# Side-chain swaps in a minibinder against a Staphylococcus thioesterase

The target is a thioesterase from Staphylococcus.

Target sequence: MSSIYTYEDKVHPSWIDHNHHLHDAQYFSIFSDAVVGFFASLGFSIDYRQNHDTTIFNLEAHITFLKEMVLDESFKVDVYVYDFDHKRVHFFLKMFNQEGVQTAAYEVIMMCINNKERRSAEFPEFVYENIEKYYKEQGDFEIPKQLGHQIGIRRKK

Starting binder sequence: GLRERYLEAFEGVLDDEDFREFVLDRFGLPEDVDEAVYRNTVRSAVNEFVDGYRSGRLPAHVFLAPQ

A model of the two together, with the target as the first chain:
């Protein structure tokens, strides 16, 4: 049985468009919040980053919209690590409504940045080790055919 | 504002080799690209994200957004 970080929330009134559905831009914010929570669970909280001159950039992201969501609908977001190295993580996230139907998918490549040195930076060792542990323990998950084909961490030889 | 803060963040790492490599690769720019073209490519991507986010018409595929 795999252990997967899950972010839970409910669709708030401020997230709704004129057609009473969850606004497309709010999907990005929700997925971003899920990743923030995930990193916090590994000890890489916003407070930690601020105290260590660190930030994280989204380099490239893609959202797949599968089903509309409405006001007050409860949802969860499961977080998977698809790939990573010492400076970057490629996440795959799945959003489900309260009926267990997948409503969206998200992939993002993020890069760790040192604000003081103004350059890309390696994750702190304990964060990297926690990412590696999570990667090994998350188990298998179904990967869409296109995942990691259009965007991905590029490694030089 | 949001736009200014995002632009300052990404322009702060323009000289980073790994960041530059990503931008050149994903935006189809040559290794000898003019530096003004490179910088403006980054600025344009950041502005596109901010405009899409503010308008609620964010495309499904986005580049260069702070967390």
């Amino acid at each position: 049985m795999s252990s997967i970080y899950t972010y839970e929330d409910k669709v708030h009134p401020s997230w709704i468009d004129h057609n009473h559905h969850l606004h497309d831009a709010q999907y990005f914010s929700i997925f971003s919040d899920a990743v923030v929570g995930f990193f916090a669970s590994l000890g890489f909280s916003i407070d930690y980053r601020q105290n260590h001159d660190t930030t994280i950039f989204n380099l490239e992201a893609h959202i797949t919209f599968l089903k509309e969501m409405v006001l007050d609908e409860s949802f969860k977001v499961d977080v998977y690590v698809y790939d990573f190295d010492h400076k970057r993580v490629h996440f795959f996230l799945k959003m489900f409504n309260q009926e267990g139907v997948q409503t969206a998918a998200y992939e993002v490549i993020m890069m760790c940045i040192n604000n003081k040195e103004r350059r890309s930076a390696e994750f702190p060792e304990f964060v990297y080790e926690n990412i590696e542990k999570y990667y090994k323990e998350q188990g298998d998950f179904e990967i869409p055919k296109q995942l990691g084909h259009q965007i991905g961490i590029r490694r030089k030889k | 504002g949001l736009r200014e803060r995002y632009l300052e963040a990404f322009e702060g790492v323009l000289d980073d080799e790994d960041f530059r490599e990503f931008v050149l690769d994903r935006f189809g720019l040559p290794e000898d690209v003019d530096e003004a073209v490179y910088r403006n490519t980054v600025r344009s991507a950041v502005n596109e994200f901010v405009d899409g986010y503010r308008s609620g018409r964010l495309p499904a595929h986005v580049f260069l957004a702070p967390q």

Every structure and outcome described here is a computer prediction, and none comes from a binding experiment.

## 1. H61->R

The swap H61->R, in the binder's strand, scores below the parent sequence. The histidine hydrogen-bonds to target E60 and rests against target E60 and H62. Arginine forms a salt bridge with E60 and a hydrogen bond to target Q150, but leaves H62. These contacts look reasonable and do not clearly explain the drop.

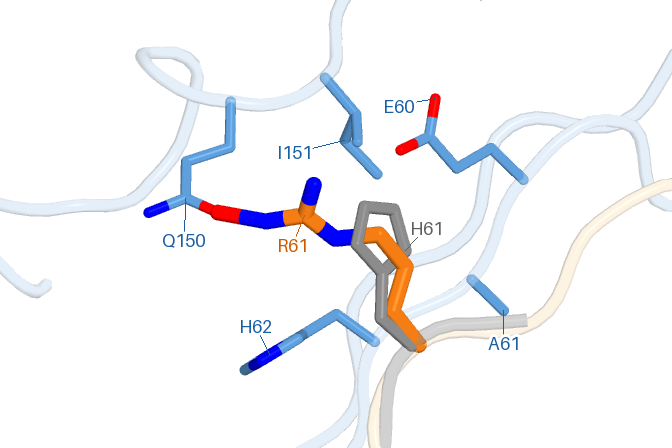
H61->R beside target E60, H62 and Q150, with the old side chain in gray, the new one in orange and target residues in blue. Dashes in these pictures mark polar contacts in a single prediction; only those that persist from model to model count as bonds in the text.

## 2. V13->I

With V13->I in the binder's first helix, the variant scores about level with the parent sequence, so valine stays. Both side chains nestle against target F57, I113 and R118, and the extra carbon finds no new partner. Binder R26 also ends up near the like charge of target R154.

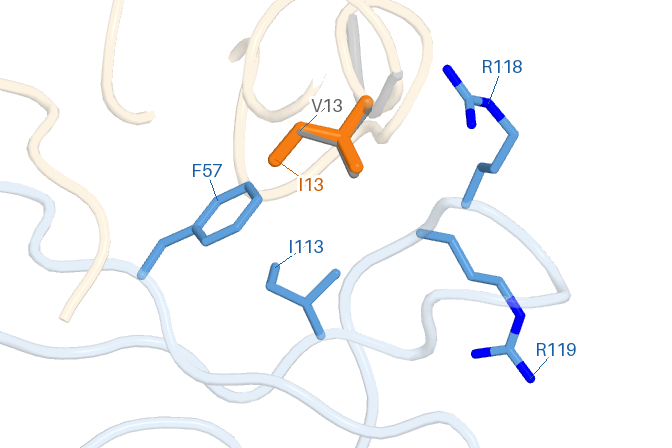
V13->I with target F57, I113 and R118.

## 3. E11->H and H61->E

The calculation disfavors the pair E11->H and H61->E. Binder position 11, in the first helix, gives up only a faint touch on target R118. Glutamate at binder position 61 still meets target H62 but loses target E60, and binder V62 slips off target A61. Repulsion between the two glutamates is plausible, though neither swap is tested alone.

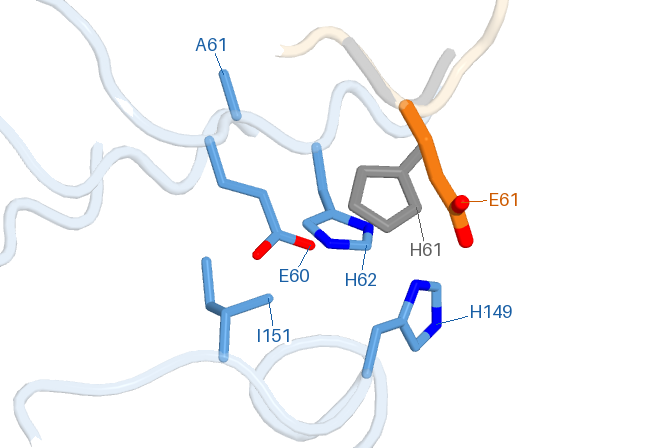
H61->E with target E60, A61 and H62.

## 4. F49->I and H61->K

Combining F49->I with H61->K scores below the parent sequence. F49, in the binder's third helix, lies against target F28, which the shorter isoleucine no longer holds. The lysine touches target H62 but, despite its positive charge, does not pair with target E60. Binder Y53 also loses its hydrogen bond to target S29, and binder V62 its contact with target A61. Either swap could be responsible.

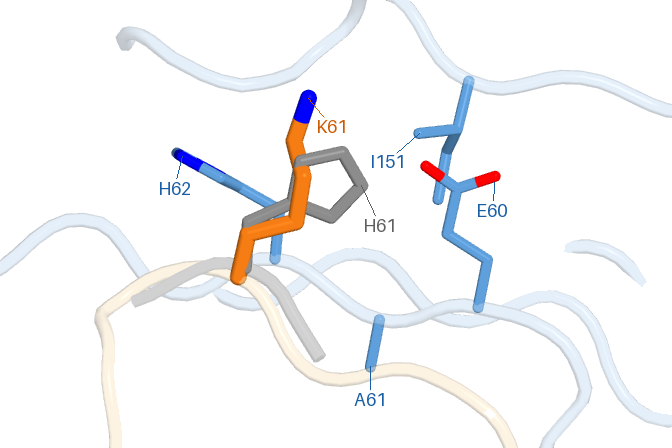
H61->K with target E60, A61 and H62.

## 5. F49->W and F63->H

This variant carries F49->W and F63->H, and the calculation strongly disfavors it. The tryptophan still meets target F28, and the histidine, in the binder's strand, still lies against target E60. The only contact lost is the hydrogen bond from binder Y53 to target S29. The bulkier ring or the more polar one may fit poorly, but the contacts do not account for so large a fall.

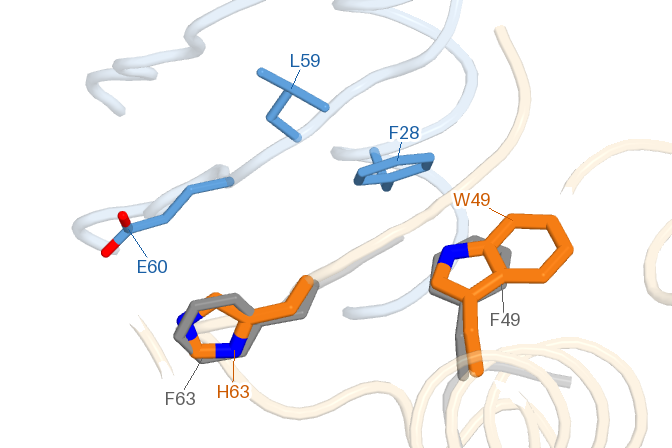
F49->W and F63->H with target F28, L59 and E60.

## 6. D16->S and L58->Q

Together, D16->S and L58->Q score far below the parent sequence. No reliable bound structure emerges, so only the old contacts offer clues. D16, in the loop after the binder's first helix, sits against target R119 and S120 and hydrogen-bonds to both the backbone and side chain of S120. Binder L58, in a later loop, covers target A25 and F28. The variant may weaken a polar anchor and a hydrophobic one at once.

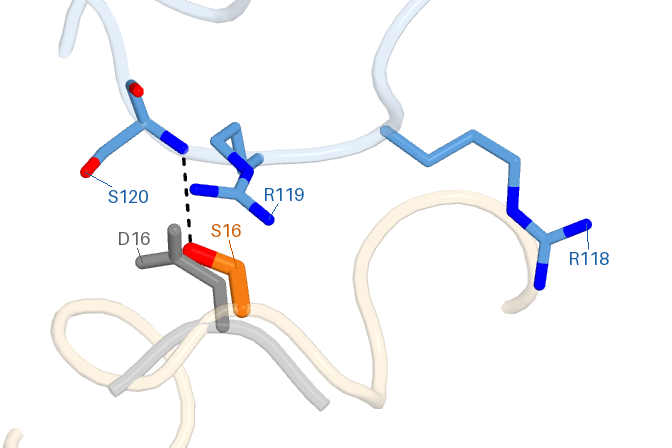
D16->S near target R118, R119 and S120.

## 7. R26->V

On its own, R26->V in the binder's second helix is heavily disfavored by the calculation. The arginine makes a salt bridge with target E60 and a hydrogen bond to the backbone of target Q150. Valine, short and uncharged, can make neither and only grazes target E60 and R154. This site appears to need a long, positively charged side chain.

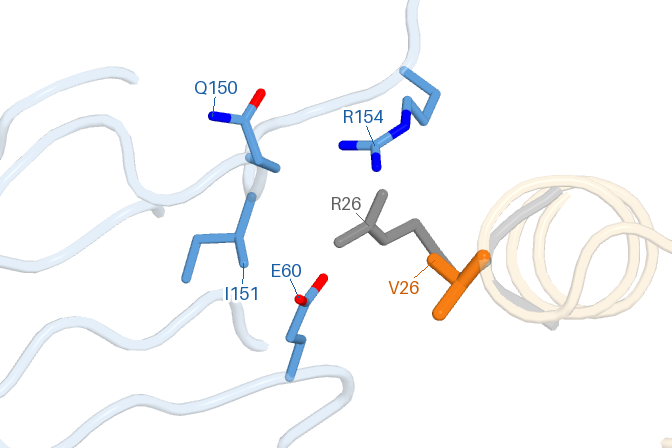
R26->V with target E60, Q150 and R154.

## 8. D25->Q and G56->I

The variant with D25->Q and G56->I scores well below the parent sequence. Neutral glutamine in the binder's second helix gives up the aspartate's salt bridge with target R154. In a binder loop, the glycine's backbone hydrogen bond to target H23 gives way to side-chain contact. A few contacts appear elsewhere, but binder L64 loses its backbone bond to target N58. The missing charge could be costly, as could a branched residue where glycine let the loop bend freely.

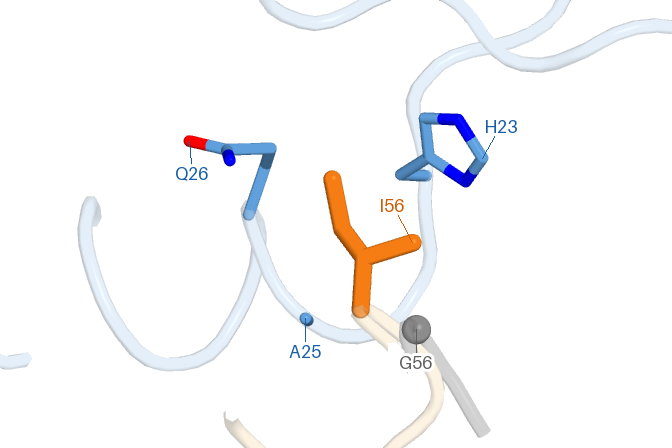
G56->I with target H23, A25 and Q26.

## 9. F22->K and A65->L

Pairing F22->K with A65->L is sharply disfavored by the calculation. The model cannot place this binder with any certainty. In the parent sequence, F22 on the second helix covers target L59 and E60, while A65, just past the binder's strand, bonds through its backbone to target N58. Lysine may be a poor partner for a hydrophobic leucine, or the larger residue at binder position 65 may crowd the backbone pairing.

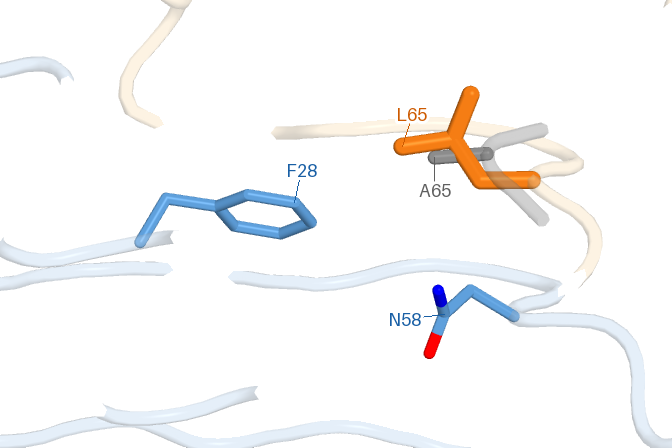
A65->L near target F28 and N58.

## 10. E8->D

The swap E8->D, in the binder's first helix, is neither favored nor disfavored by the calculation and is not kept. The glutamate has no lasting contact with the target, whereas aspartate gains a salt bridge and a backbone hydrogen bond with target R118. Such pairs may gain little at the rim of an interface, where water competes for both partners.

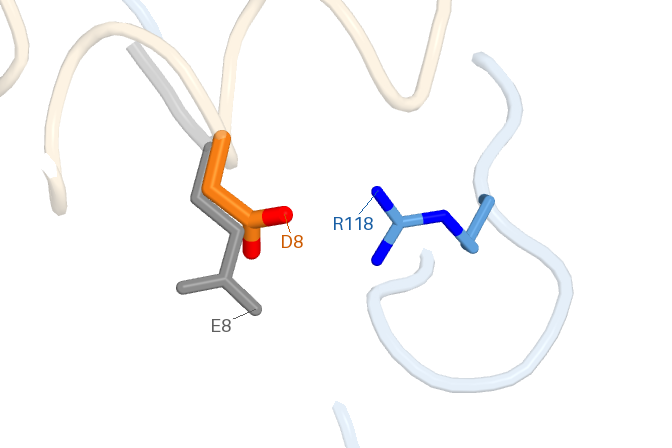
E8->D beside target R118.

## 11. Y53->F and P66->L

The calculation favors Y53->F with P66->L, and this variant becomes the parent sequence. Without its hydroxyl, position 53 in the binder's third helix loses the hydrogen bond to target S29 and only brushes target A25 and S29. In the binder's tail, a proline that hardly reaches target I56 and N58 becomes a leucine lying against target F57. Binder A65 also loses one of its bonds to N58.

The new hydrophobic contact is the likelier source of the gain, although the swaps are not separated. The bond to S29 is evidently dispensable in this combination.

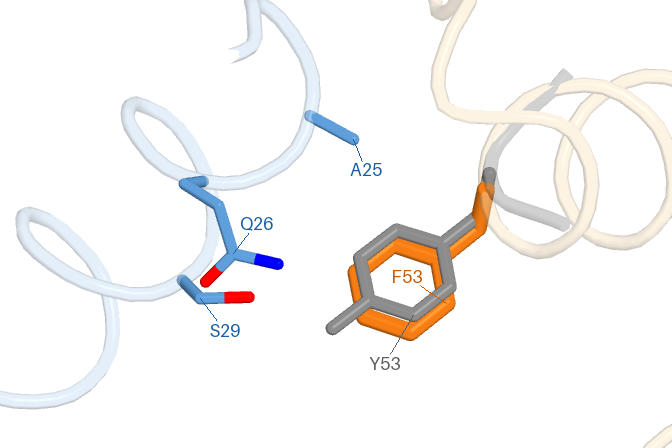
Y53->F with target A25, Q26 and S29.

## 12. L58->Y

Made in the new parent sequence, the loop swap L58->Y scores far below it. Tyrosine touches target A25 and F28 just as leucine does, but other contacts go: binder D25 with target R154, binder V62 with target A61, and a backbone bond from binder L64 to target N58. The larger ring may push the binder out of position. Along with the variant containing L58->Q, this suggests a site suited to a medium-sized nonpolar side chain.

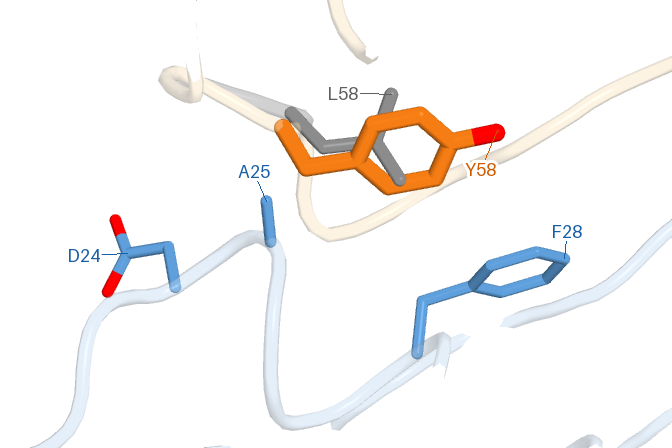
L58->Y with target D24, A25 and F28.

## 13. D18->S and L66->Y

The swaps D18->S and L66->Y are strongly disfavored by the calculation. In the binder's second helix, a salt bridge with target K87 becomes an ordinary hydrogen bond. The tyrosine keeps contact with target F57 and adds a hydrogen bond to target T55. However, binder Q67 lets go of target R49 and M110, and binder L64 loses its backbone bond to target N58. The ring may displace the tail, but the lost charge could matter as much.

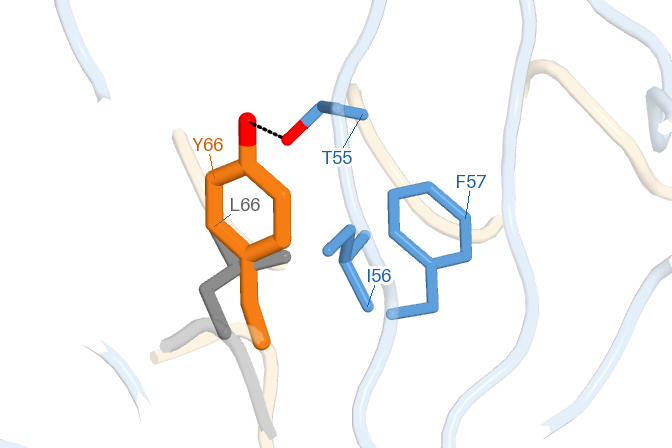
L66->Y with target T55, I56 and F57.

## 14. A65->S

A single swap in the binder's tail, A65->S, scores above the parent sequence and is carried forward. Serine keeps the alanine's backbone pairing with target N58 and adds a side-chain hydrogen bond to the same residue. That bond probably explains the gain. A hydroxyl adds little bulk, unlike the leucine tried here earlier, and so can likely reach N58 without disturbing the backbone.

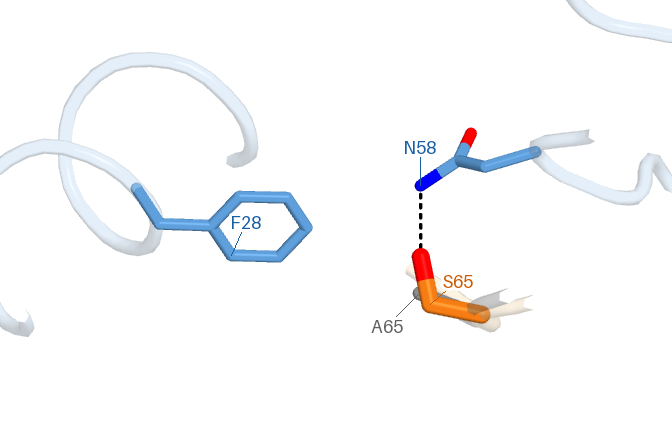
A65->S with target F28 and N58.

## 15. E8->D

Repeated in the updated parent sequence, E8->D scores about the same as that sequence and is set aside. A glancing contact with target R118 again becomes a salt bridge and a backbone hydrogen bond. In both backgrounds, extra bonds here bring no clear gain in predicted binding.

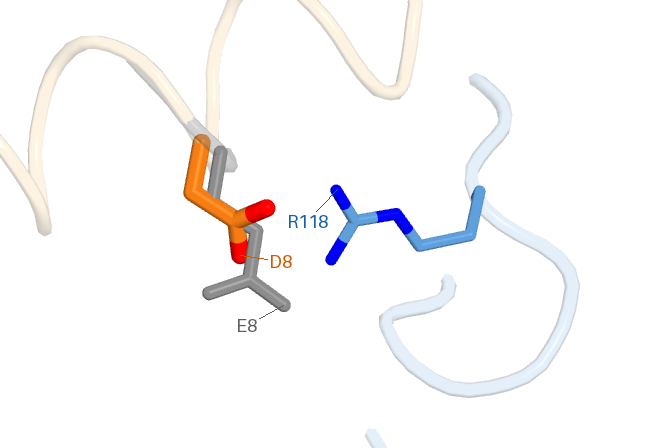
E8->D next to target R118.

## 16. V13->I

The calculation shows no real preference between the V13->I variant and the parent sequence, which keeps its valine. Isoleucine again meets target F57, I113 and R118. Binder L64 loses its backbone bond to target N58 without apparent cost, so that loss alone is unlikely to explain the large drops it accompanies in earlier variants.

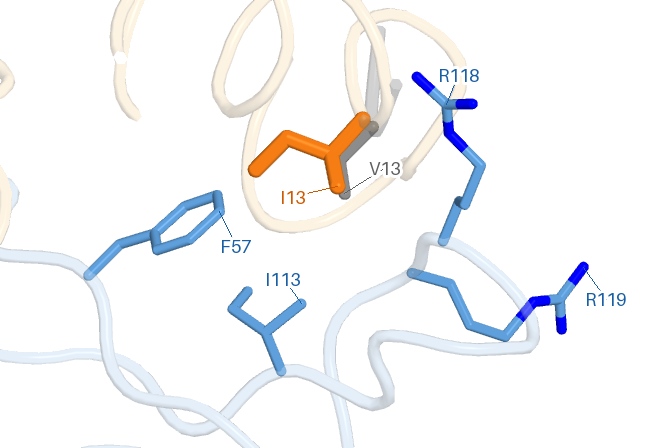
V13->I against target F57, I113 and R118.

## 17. E8->D and H61->R

Taken together, E8->D and H61->R score on a par with the parent sequence, and neither is adopted. The aspartate bonds to target R118 as before. The arginine stays against target E60 and H62, replacing the histidine's hydrogen bond to E60 with a salt bridge. Two added charge pairs thus leave predicted binding essentially unchanged.

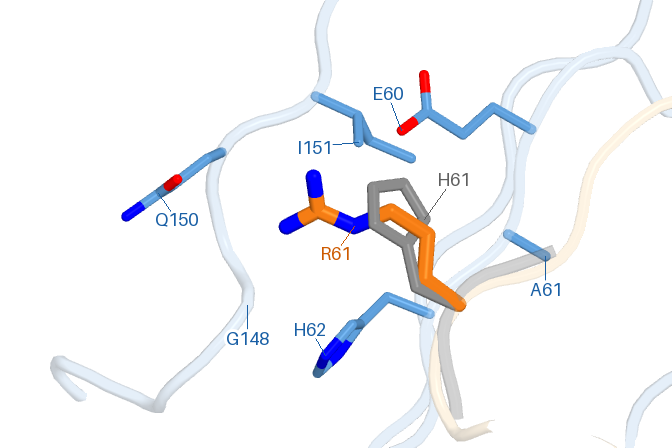
H61->R with target E60, H62 and Q150.

## 18. H61->R

Alone, H61->R scores about even with the parent sequence and is not retained. As in the first variant, arginine pairs with target E60 and hydrogen-bonds to target Q150 while leaving target H62. The contacts do not explain why the swap is disfavored in the starting design yet neutral here. In neither background does it improve on histidine.

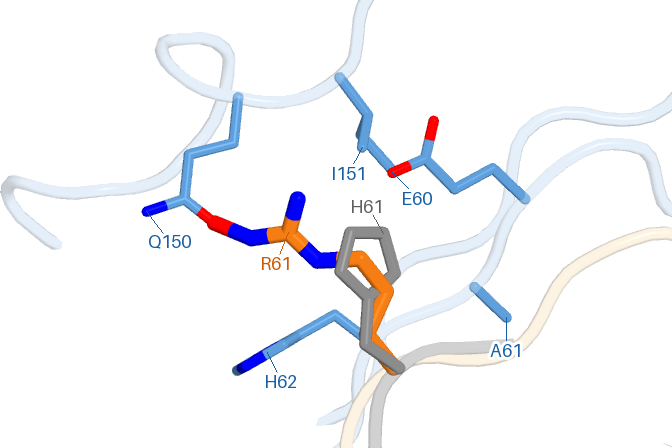
H61->R near target E60, H62 and Q150.

## What this target wants from a binder

The best design is variant 14, which carries Y53->F, A65->S and P66->L. It scores above the starting design, and its interface is predicted with confidence.

Final binder sequence: GLRERYLEAFEGVLDDEDFREFVLDRFGLPEDVDEAVYRNTVRSAVNEFVDGFRSGRLPAHVFLSLQ

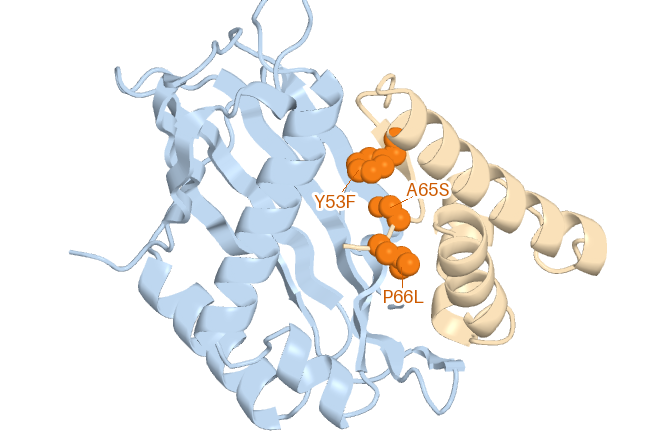
The whole final complex, with the target in pale blue, the binder in pale orange and the side chains that differ from the start as orange spheres.

The predictions favor a binder whose residues 60 to 65 pair backbone to backbone with the target strand from N58 to I63. Along that stretch, a small hydrogen-bonding serine at binder position 65 suits target N58, and no replacement beats binder H61 beside target E60. At the tip, binder Q67 reaches target V36, R49 and M110.

Nonpolar side chains cover the neighboring surface. Binder A9, F10, V13 and L66 gather around target F57, with isoleucine equally acceptable at position 13. Binder F19 and F22 cover target L59, while binder F49 and L58 meet target F28.

Among the polar contacts, the calculation most clearly supports binder R26 opposite target E60. It also appears to favor binder D16 at target S120, D18 at target K87 and D25 at target R154, although each of these aspartates is changed only alongside another swap.

The predictions argue against a short, uncharged residue at binder position 26 and a bulky ring at 58. Less certainly, they discourage removing the aspartates, putting polar residues at binder positions 22 or 58, and using large side chains at 56 or 65 or tyrosine at 66. Extra salt bridges from binder positions 8 and 61 offer no predicted advantage.